# Fitting a minibinder to a bacterial DUF177 protein

This site posed a problem of mixed chemistry. Greasy leucine, valine and methionine side chains lay near a long loop rich in acids and backbone carbonyls. Burying the former is generally favorable, but covering the latter strips away water whose hydrogen bonds need replacing.

The target was a bacterial DUF177 domain-containing protein: MLSLANIDISEIAEKEIAISGQIDPEEKQVALLLRDVNLLIQKPIDFHVELEGMGHGRIELSGWLRAEIQLECCHCLSLFDYPVEKDFIVDYLPAIKGNDEPGSLEITTDDIYVNNYTGNTLNILEEYCAQLVLAVPMMPRCHEECKGLCSQCGQNLNIKKCSCVSPQILEGEGKFSAISYRLSADS

The starting binder had 68 residues and three helices: QEYEDIKDAMLERAFERLFRFFRAIKENGNGKISIERFKRLLRAYARQFGVPPEEFREMFDEFLEEIR

Predicted starting complex, target first:
């Protein structure tokens, strides 16, 4: 049973709230948020959250998640399971209108993650989904020595070598696979 | 050159992922999209990747033009 989308702020003002459990990736709200980002999660997401009122409507979220997400390898395009363990702290502040700044990304040194909220309830489920999106690495690889695809025929070189003539095709027969990977990375 | 092209493609994929997530929040939730929240997510991603947030600048500027 999860009410992460509707936490009553008045309860936080009186007491620190701590919740542990699992987020079902098939739950409607979760599925709708993650469907369009092509983030495949088949197992429950373990989580813990602590919410503490800090005065003036500011609420601090301290939490962690553990999940397993399916990603596409950027080298060979194979799907693989990627474990995620992530701790985070987020501040929730009452919404203040009119302060969007279009036109540039300003550099700040502040790591504090800030969300705004309206009304009397807090939706932290959106934050957990955001943290899962942020957990996707820039260059996901199925394993460190992935040989990738042949640039000429598209063959997955981790499965089978191909007959194309290329110096970077040195897999499947032993030591050449490591050399080919190392040379490709150096280029 | 080739490394830089791969890096740019991966940064573009990361930006698109955040953009789609942000649109999903607007369509699925009842709140307004906050450009400040989107910028903070981009900064968080850039920091996680070990790159300056300016790497997302051109894509962010295109995003702003599209939502005008």
């Amino acid at each position: 049973m999860l009410s992460l989308a509707n936490i009553d702020i008045s309860e936080i003002a009186e007491k620190e709230i701590a919740i542990s459990g699992q987020i079902d990736p098939e739950e409607k709200q979760v599925a709708l948020l993650l469907r369009d980002v092509n983030l495949l999660i088949q197992k429950p997401i373990d989580f813990h959250v602590e919410l503490e009122g800090m005065g003036h409507g500011r609420i601090e979220l301290s939490g962690w998640l553990r999940a397993e997400i399916q990603l596409e390898c950027c080298h060979c395009l194979s799907l693989f399971d990627y474990p995620v363990e992530k701790d985070f702290i987020v501040d929730y502040l009452p919404a203040i209108k009119g302060n969007d700044e279009p036109g540039s990304l300003e550099i700040t040194t502040d790591d504090i993650y800030v969300n705004n909220y309206t009304g009397n309830t807090l939706n932290i489920l959106e934050e957990y989904c955001a943290q899962l999106v942020l957990a996707v690495p820039m260059m996901p690889r199925c394993h460190e020595e992935c040989k990738g695809l042949c640039s000429q025929c598209g063959q997955n070189l981790n499965i089978k070598k191909c007959s194309c003539v290329s110096p970077q095709i040195l897999e499947g027969e032993g030591k050449f696979s490591a050399i080919s990977y190392r040379l490709s990375a150096d280029s | 050159q080739e490394y830089e092209d791969i890096k740019d493609a991966m940064l573009e994929r990361a930006f698109e992922r955040l953009f789609r997530f942000f649109r999903a929040i607007k369509e699925n939730g009842n709140g307004k999209i906050s450009i400040e929240r989107f910028k903070r997510l981009l900064r968080a991603y850039a920091r996680q990747f070990g790159v300056p947030p300016e790497e997302f600048r051109e894509m962010f500027d295109e995003f702003l033009e599209e939502i005008r």

All structures were computed, and every effect on binding was judged from a model's assessment of the interface, not from measurement. Each step made one or more swaps in the parent, meaning the best binder so far.

## Helix 1 and the leucine patch

Step 1, N28L, gave a predicted gain. At the end of binder helix 1, Asn28 had rested against target Leu32, whereas leucine reached both Leu32 and Leu33. A hydrocarbon side chain probably suited this greasy patch better than an amide. Binder Arg40 also picked up polar contacts, including a salt bridge to target Glu127. The swap was carried forward.

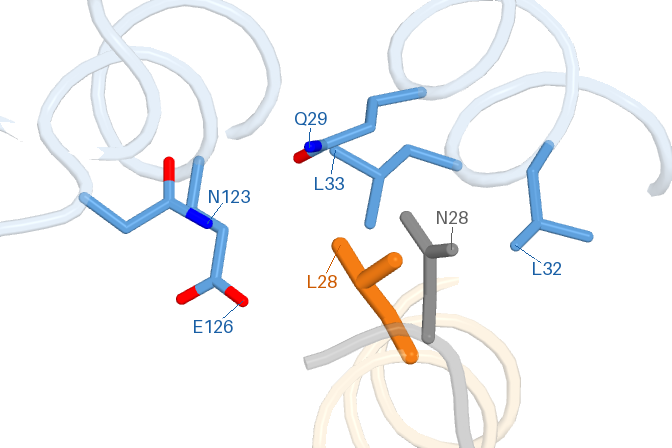
N28L beside target Leu32 and Leu33, with the old side chain in gray, the new one in orange and target residues in blue. The close-ups each come from a single predicted structure, whose polar contacts are dashed; the discussion ignores those that don't recur across predictions.

## Helices 2 and 3 along the acidic loop

Step 2 combined E16K, K39R and R57K and came out far behind in the prediction. Binder Lys39 in helix 2 and Arg57 in helix 3 had both leaned on target Leu105. Neither replacement held a steady contact, and the binder shifted. Position 16 in helix 1 stayed clear of the target throughout. No swap could be blamed individually, and all were dropped.

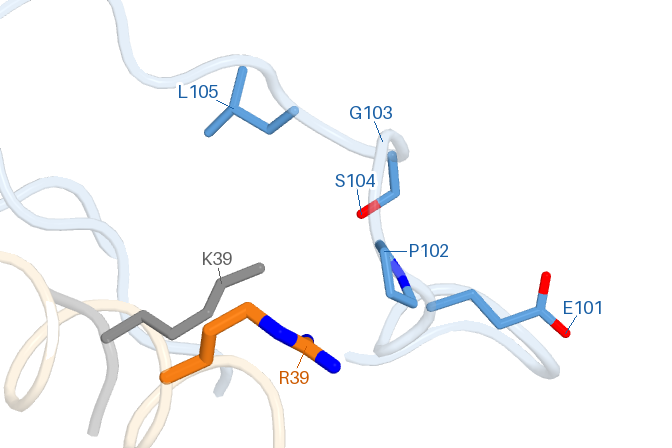
K39R with the target loop from Glu101 to Leu105.

Step 3, E36H, left the prediction level. Binder Glu36, early in helix 2, had only grazed target Asp100 and Glu101. Histidine removed an acid from that acidic neighborhood and hydrogen-bonded to target Asn116, but binder Arg40 lost its packing on target Val114. The changes may have canceled, and the parent stayed.

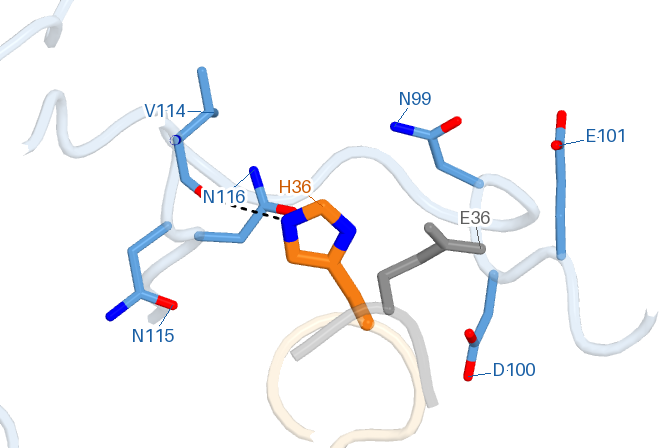
E36H near target Asp100, Glu101 and Asn116.

Step 4 paired S34Y with L64I, for no predicted change. In the binder's loop before helix 2, tyrosine packed against and hydrogen-bonded to target Thr118, where serine had made no lasting contact. In helix 3, isoleucine gave up leucine's faint touch on target Pro102. Neither swap was kept.

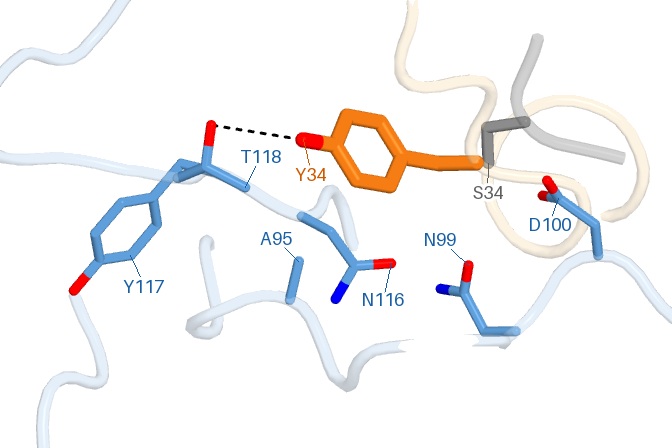
S34Y near target Asn116, Tyr117 and Thr118.

Step 5 brought K39S, R40T and R57E, and a large predicted loss. Binder Arg40 in helix 2 had packed on target Ile112 and Val114, hydrogen-bonded to the Ile112 backbone and Asn115, and paired with Glu127. Threonine managed only to touch target Ile107. Binder Ser39 and Glu57 both lost target Leu105, and the binder moved. Removing so much positive charge beside an acidic surface plausibly hurt, and the set was discarded.

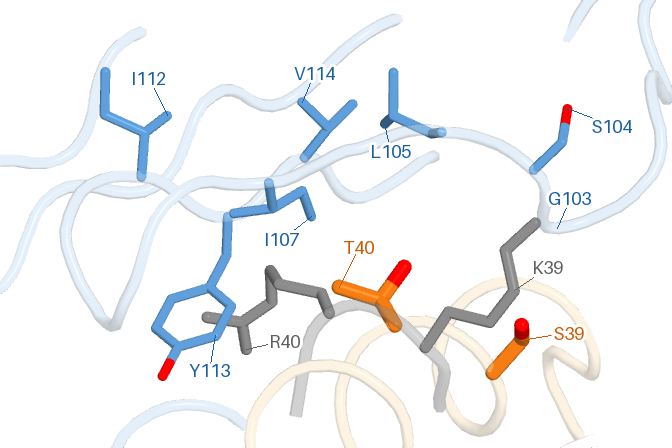
R40T and K39S among target Leu105, Ile107, Ile112 and Val114.

With R20N and F60Y, step 6 came out ahead in the prediction. In binder helix 1, Asn20 kept arginine's packing on target Asp36 and added a hydrogen bond to its backbone. In helix 3, Tyr60 lay on target Leu105 as phenylalanine had. Binder Ala24 and Glu27 gained contact with target Leu32, although binder Arg40 lost its hydrogen bonds and salt bridge. A closer fit along helix 1 may have outweighed that, and both swaps joined the parent.

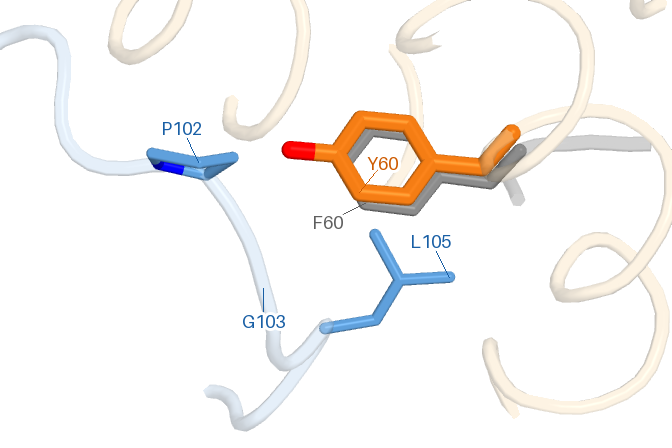
F60Y beside target Pro102, Gly103 and Leu105.

Step 7 made E36R, A44T and F49N, all in helix 2, for a predicted gain. Binder Glu36 had by now sat near the like charge of target Asp111. Arginine formed a salt bridge there, packed on target Glu101 and Leu105, and hydrogen-bonded to the backbone of Glu101, Pro102 and Gly103. Binder Thr44 kept alanine's contact with target Leu134. Binder Asn49 gave up phenylalanine's contact with target Pro137 but stayed on Met138 and bonded to its backbone. Turning repulsion into attraction was an appealing explanation, though no swap was tested alone. All three were carried forward.

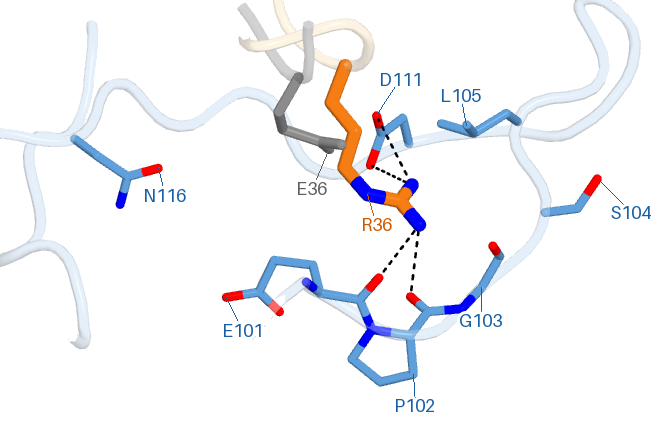
E36R with target Glu101, Pro102, Gly103, Leu105 and Asp111.

Step 8 tried K39R alone and came out even in the prediction. In this parent, binder Lys39 had packed on target Leu105 and Ile107 and hydrogen-bonded to Ser104, Glu106 and Thr109, mostly through their backbone. Arginine traded those bonds for a salt bridge to target Asp110, while lying against Gly103 and Leu105. The loop apparently accommodated either cation, and lysine stayed.

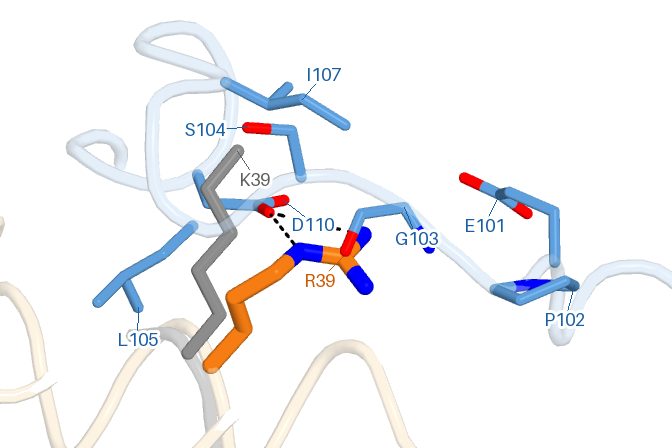
K39R near target Gly103, Leu105, Ile107 and Asp110.

## The methionine patch

Step 9, M10L, produced neither a predicted gain nor a loss. Binder Met10 in helix 1 had nestled against target Cys74, Met138 and Met139. Leucine kept both methionines and exchanged Cys74 for Phe176. Similar hydrophobic bulk seemed to serve equally well, so the parent was unchanged.

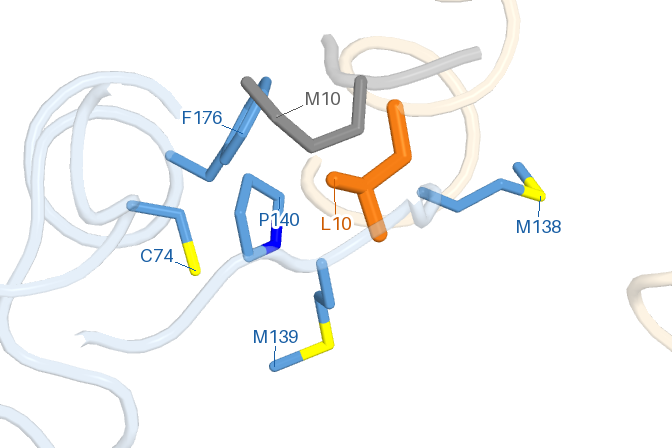
M10L among target Cys74, Met138, Met139 and Phe176.

## The middle of helix 2

Step 10, G31L with R43F, was a predicted loss. Binder Arg43 had hydrogen-bonded to the backbone of target Ile107 and paired with Asp110. Phenylalanine could do neither and found no stable partner, and the binder shifted. Position 31, in the binder's first loop, stayed off the target, but replacing a flexible glycine could have strained that turn. Both swaps were dropped.

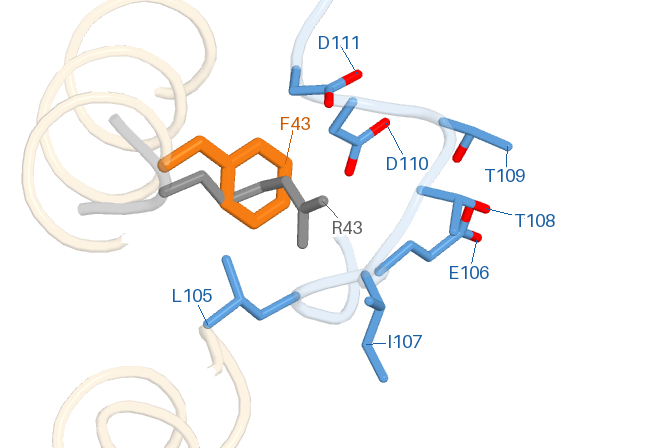
R43F beside target Ile107, Thr108 and Asp110.

Combining K39R, R43F and E58R put step 11 far behind in the prediction. Binder Arg39 kept target Ile107 and paired with Asp111, but lost lysine's hydrogen bonds. Binder Phe43 replaced its polar links with packing on target Ile107 and Ile112. Position 58 in helix 3 touched nothing steadily either way. Farther off, binder Tyr45 lost its bond to the target Val136 backbone. The parent was retained.

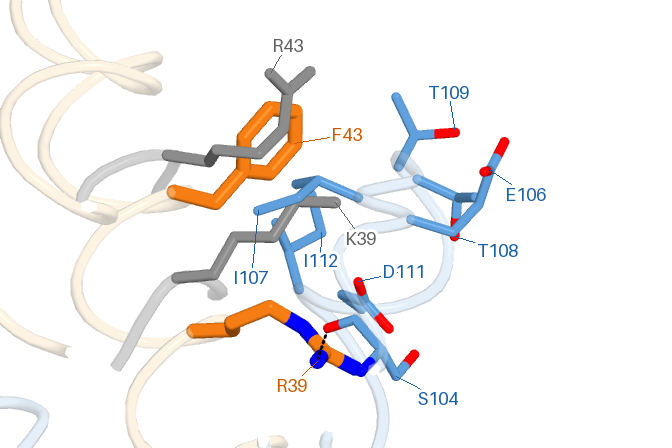
K39R and R43F near target Ile107, Asp111 and Ile112.

Step 12, with Y3V, G29R and Y45K, brought a large predicted loss. Binder Tyr3 in helix 1 had rested on target Met139, while Gly29 in the loop had no steady partner. Binder Tyr45 had packed on target Leu134 and Met138 and hydrogen-bonded to the Val136 and Met138 backbone. The variant could not be placed reliably, so its contacts were unknown. Putting a charge on that hydrophobic surface was one possible cause, and nothing was kept.

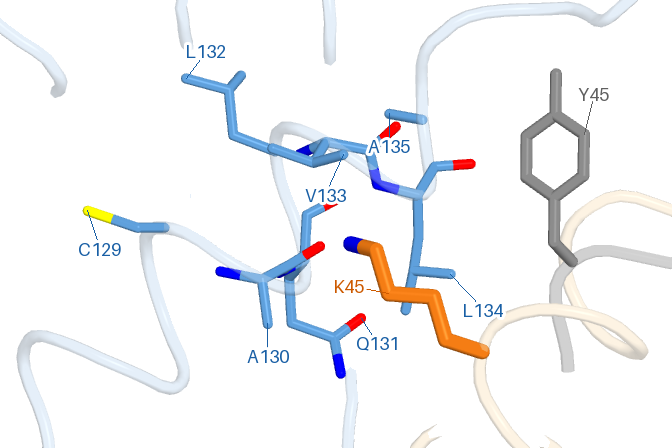
Y45K near target Val133 and Leu134, with the variant laid onto the parent's pose.

Step 13 grouped K39R, R43F and R57K, and the prediction held steady. This time binder Arg39 preserved much of lysine's role, bonding to the target Glu106 and Thr109 backbone, and added a salt bridge to Asp111. Binder Phe43 merely lay against target Asp110, and Lys57 kept arginine's contact with target Ile107. The parent stayed, but Arg43 was evidently dispensable in this setting. That cast suspicion on G31L and E58R in steps 10 and 11, although neither position had held a target contact.

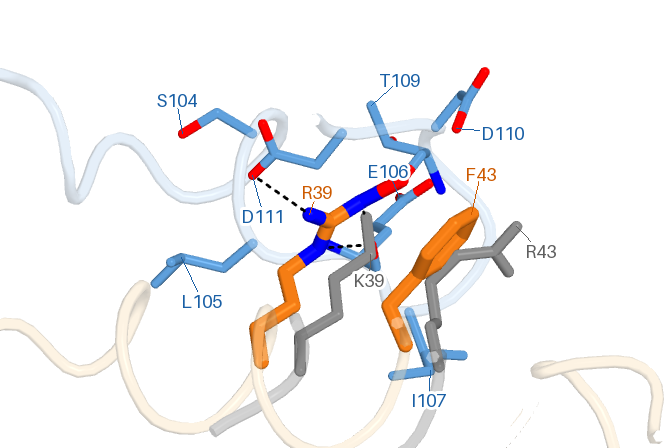
K39R and R43F with target Glu106, Thr109, Asp110 and Asp111.

## The edge of the hydrophobic helix

Step 14, L18Y alone, came out far behind in the prediction. Binder Leu18 in helix 1 had only brushed target Val133 and Leu134, and tyrosine made no lasting contact. Binder Lys39 and Arg43 also lost their hold on target Ile107. So small a direct contact hardly explained the drop; perhaps the larger ring disturbed packing between the binder's own helices. Leucine stayed.

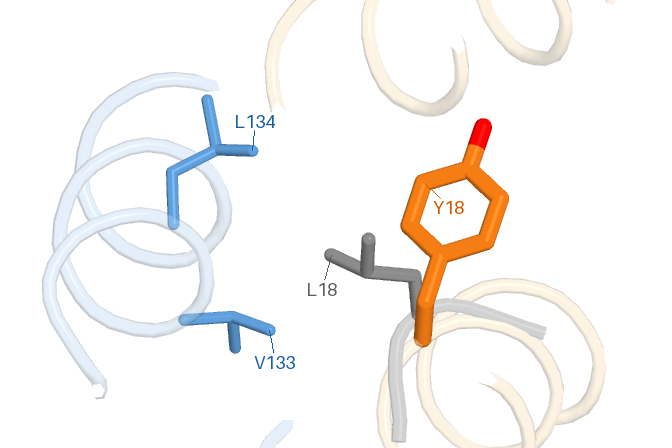
L18Y beside target Val133 and Leu134.

## Back at the acidic loop

Step 15 paired K39R with R57K and tied with the parent in the prediction. Binder Arg39 exchanged lysine's hydrogen bonds for packing on target Gly103 and a salt bridge to Asp110. Binder Lys57 left target Ile107 and just skimmed Leu105 and Glu106. The pair was not kept. Its neutrality here suggested that the loss in step 2 involved E16K or depended on that earlier parent.

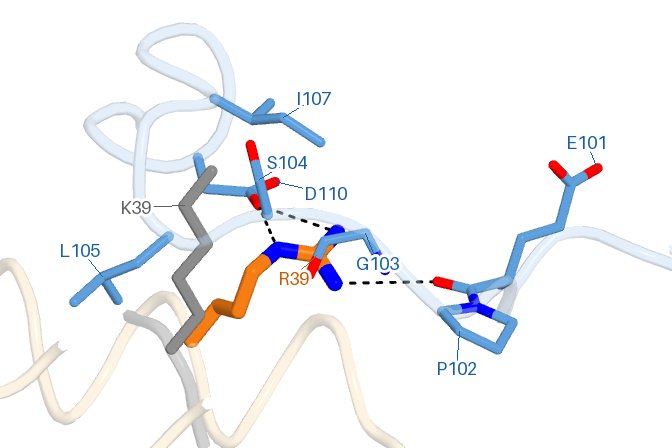
K39R near target Gly103, Leu105 and Asp110.

## The surface from Val133 to Met139

Step 16 introduced K7L, R17S and Y45I, for a large predicted loss. In binder helix 1, Leu7 packed on target Met139, which lysine had scarcely reached. Binder Ser17 kept target Val37 and hydrogen-bonded to Asn38, but lost the long arginine's contacts with Val133 and Val136. Binder Ile45 retained only target Leu134, without tyrosine's backbone bonds, and the binder shifted. Shorter side chains probably left this surface poorly covered, and the set was dropped.

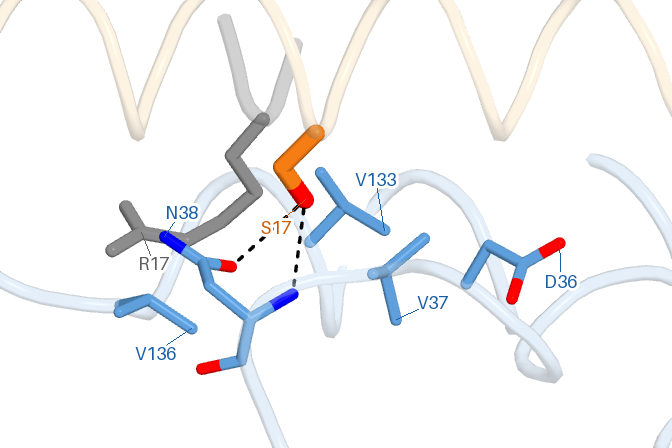
R17S among target Val37, Asn38, Val133 and Val136.

Step 17, combining E2S, Y45F and P53K, also fell far behind in the prediction. Without its hydroxyl, binder residue 45 lost the bonds to the target Val136 and Met138 backbone and only grazed Leu134. Position 2 in helix 1 stayed off the target, and Lys53 in helix 3 lost proline's slight touch on target Ile107. The hydroxyl may have anchored the ring, though removing proline could also have altered the binder's shape. None was kept.

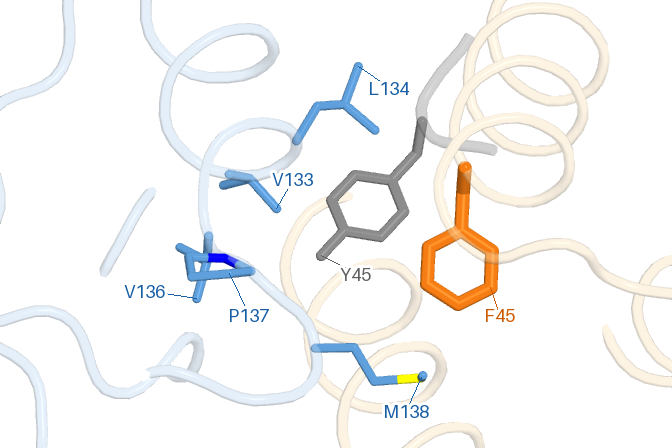
Y45F beside target Leu134, Val136 and Met138.

## What the target wanted

The best design came from step 7 and finished far ahead of the start in the prediction. It carried R20N, N28L, E36R, A44T, F49N and F60Y: QEYEDIKDAMLERAFERLFNFFRAIKELGNGKISIRRFKRLLRTYARQNGVPPEEFREMYDEFLEEIR

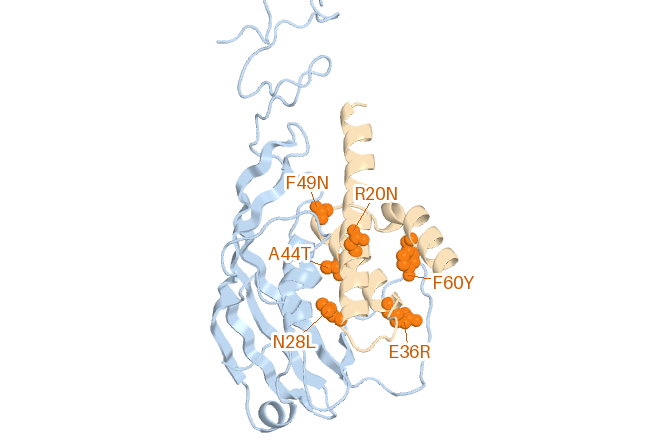
The final complex, with the target in pale blue, the binder in pale orange and side chains that differ from the start as orange spheres.

The predictions favored hydrophobic cover from binder helix 1: methionine or leucine at 10 against target Met138 and Met139, Phe21 against target Leu33 and Val133, and Leu28 against target Leu32 and Leu33. Leu28 was the only gain traced to a single swap.

Along the target's acidic loop and nearby glutamates, they favored long cations, with arginine at binder positions 36, 37 and 40 and lysine or arginine at 39. Position 43 could be more forgiving. The best design also met the target's backbone with hydrogen bonds from binder Asn20, Tyr45, Asn49 and Tyr60.

Above all, the predictions argued for keeping binder Tyr45, with both its ring and its hydroxyl. Every variant lacking it fell far behind, though each carried other swaps. They also argued against tyrosine at binder position 18 and, less directly, against shortening Arg17 or stripping positive charge from the face that met the acidic loop.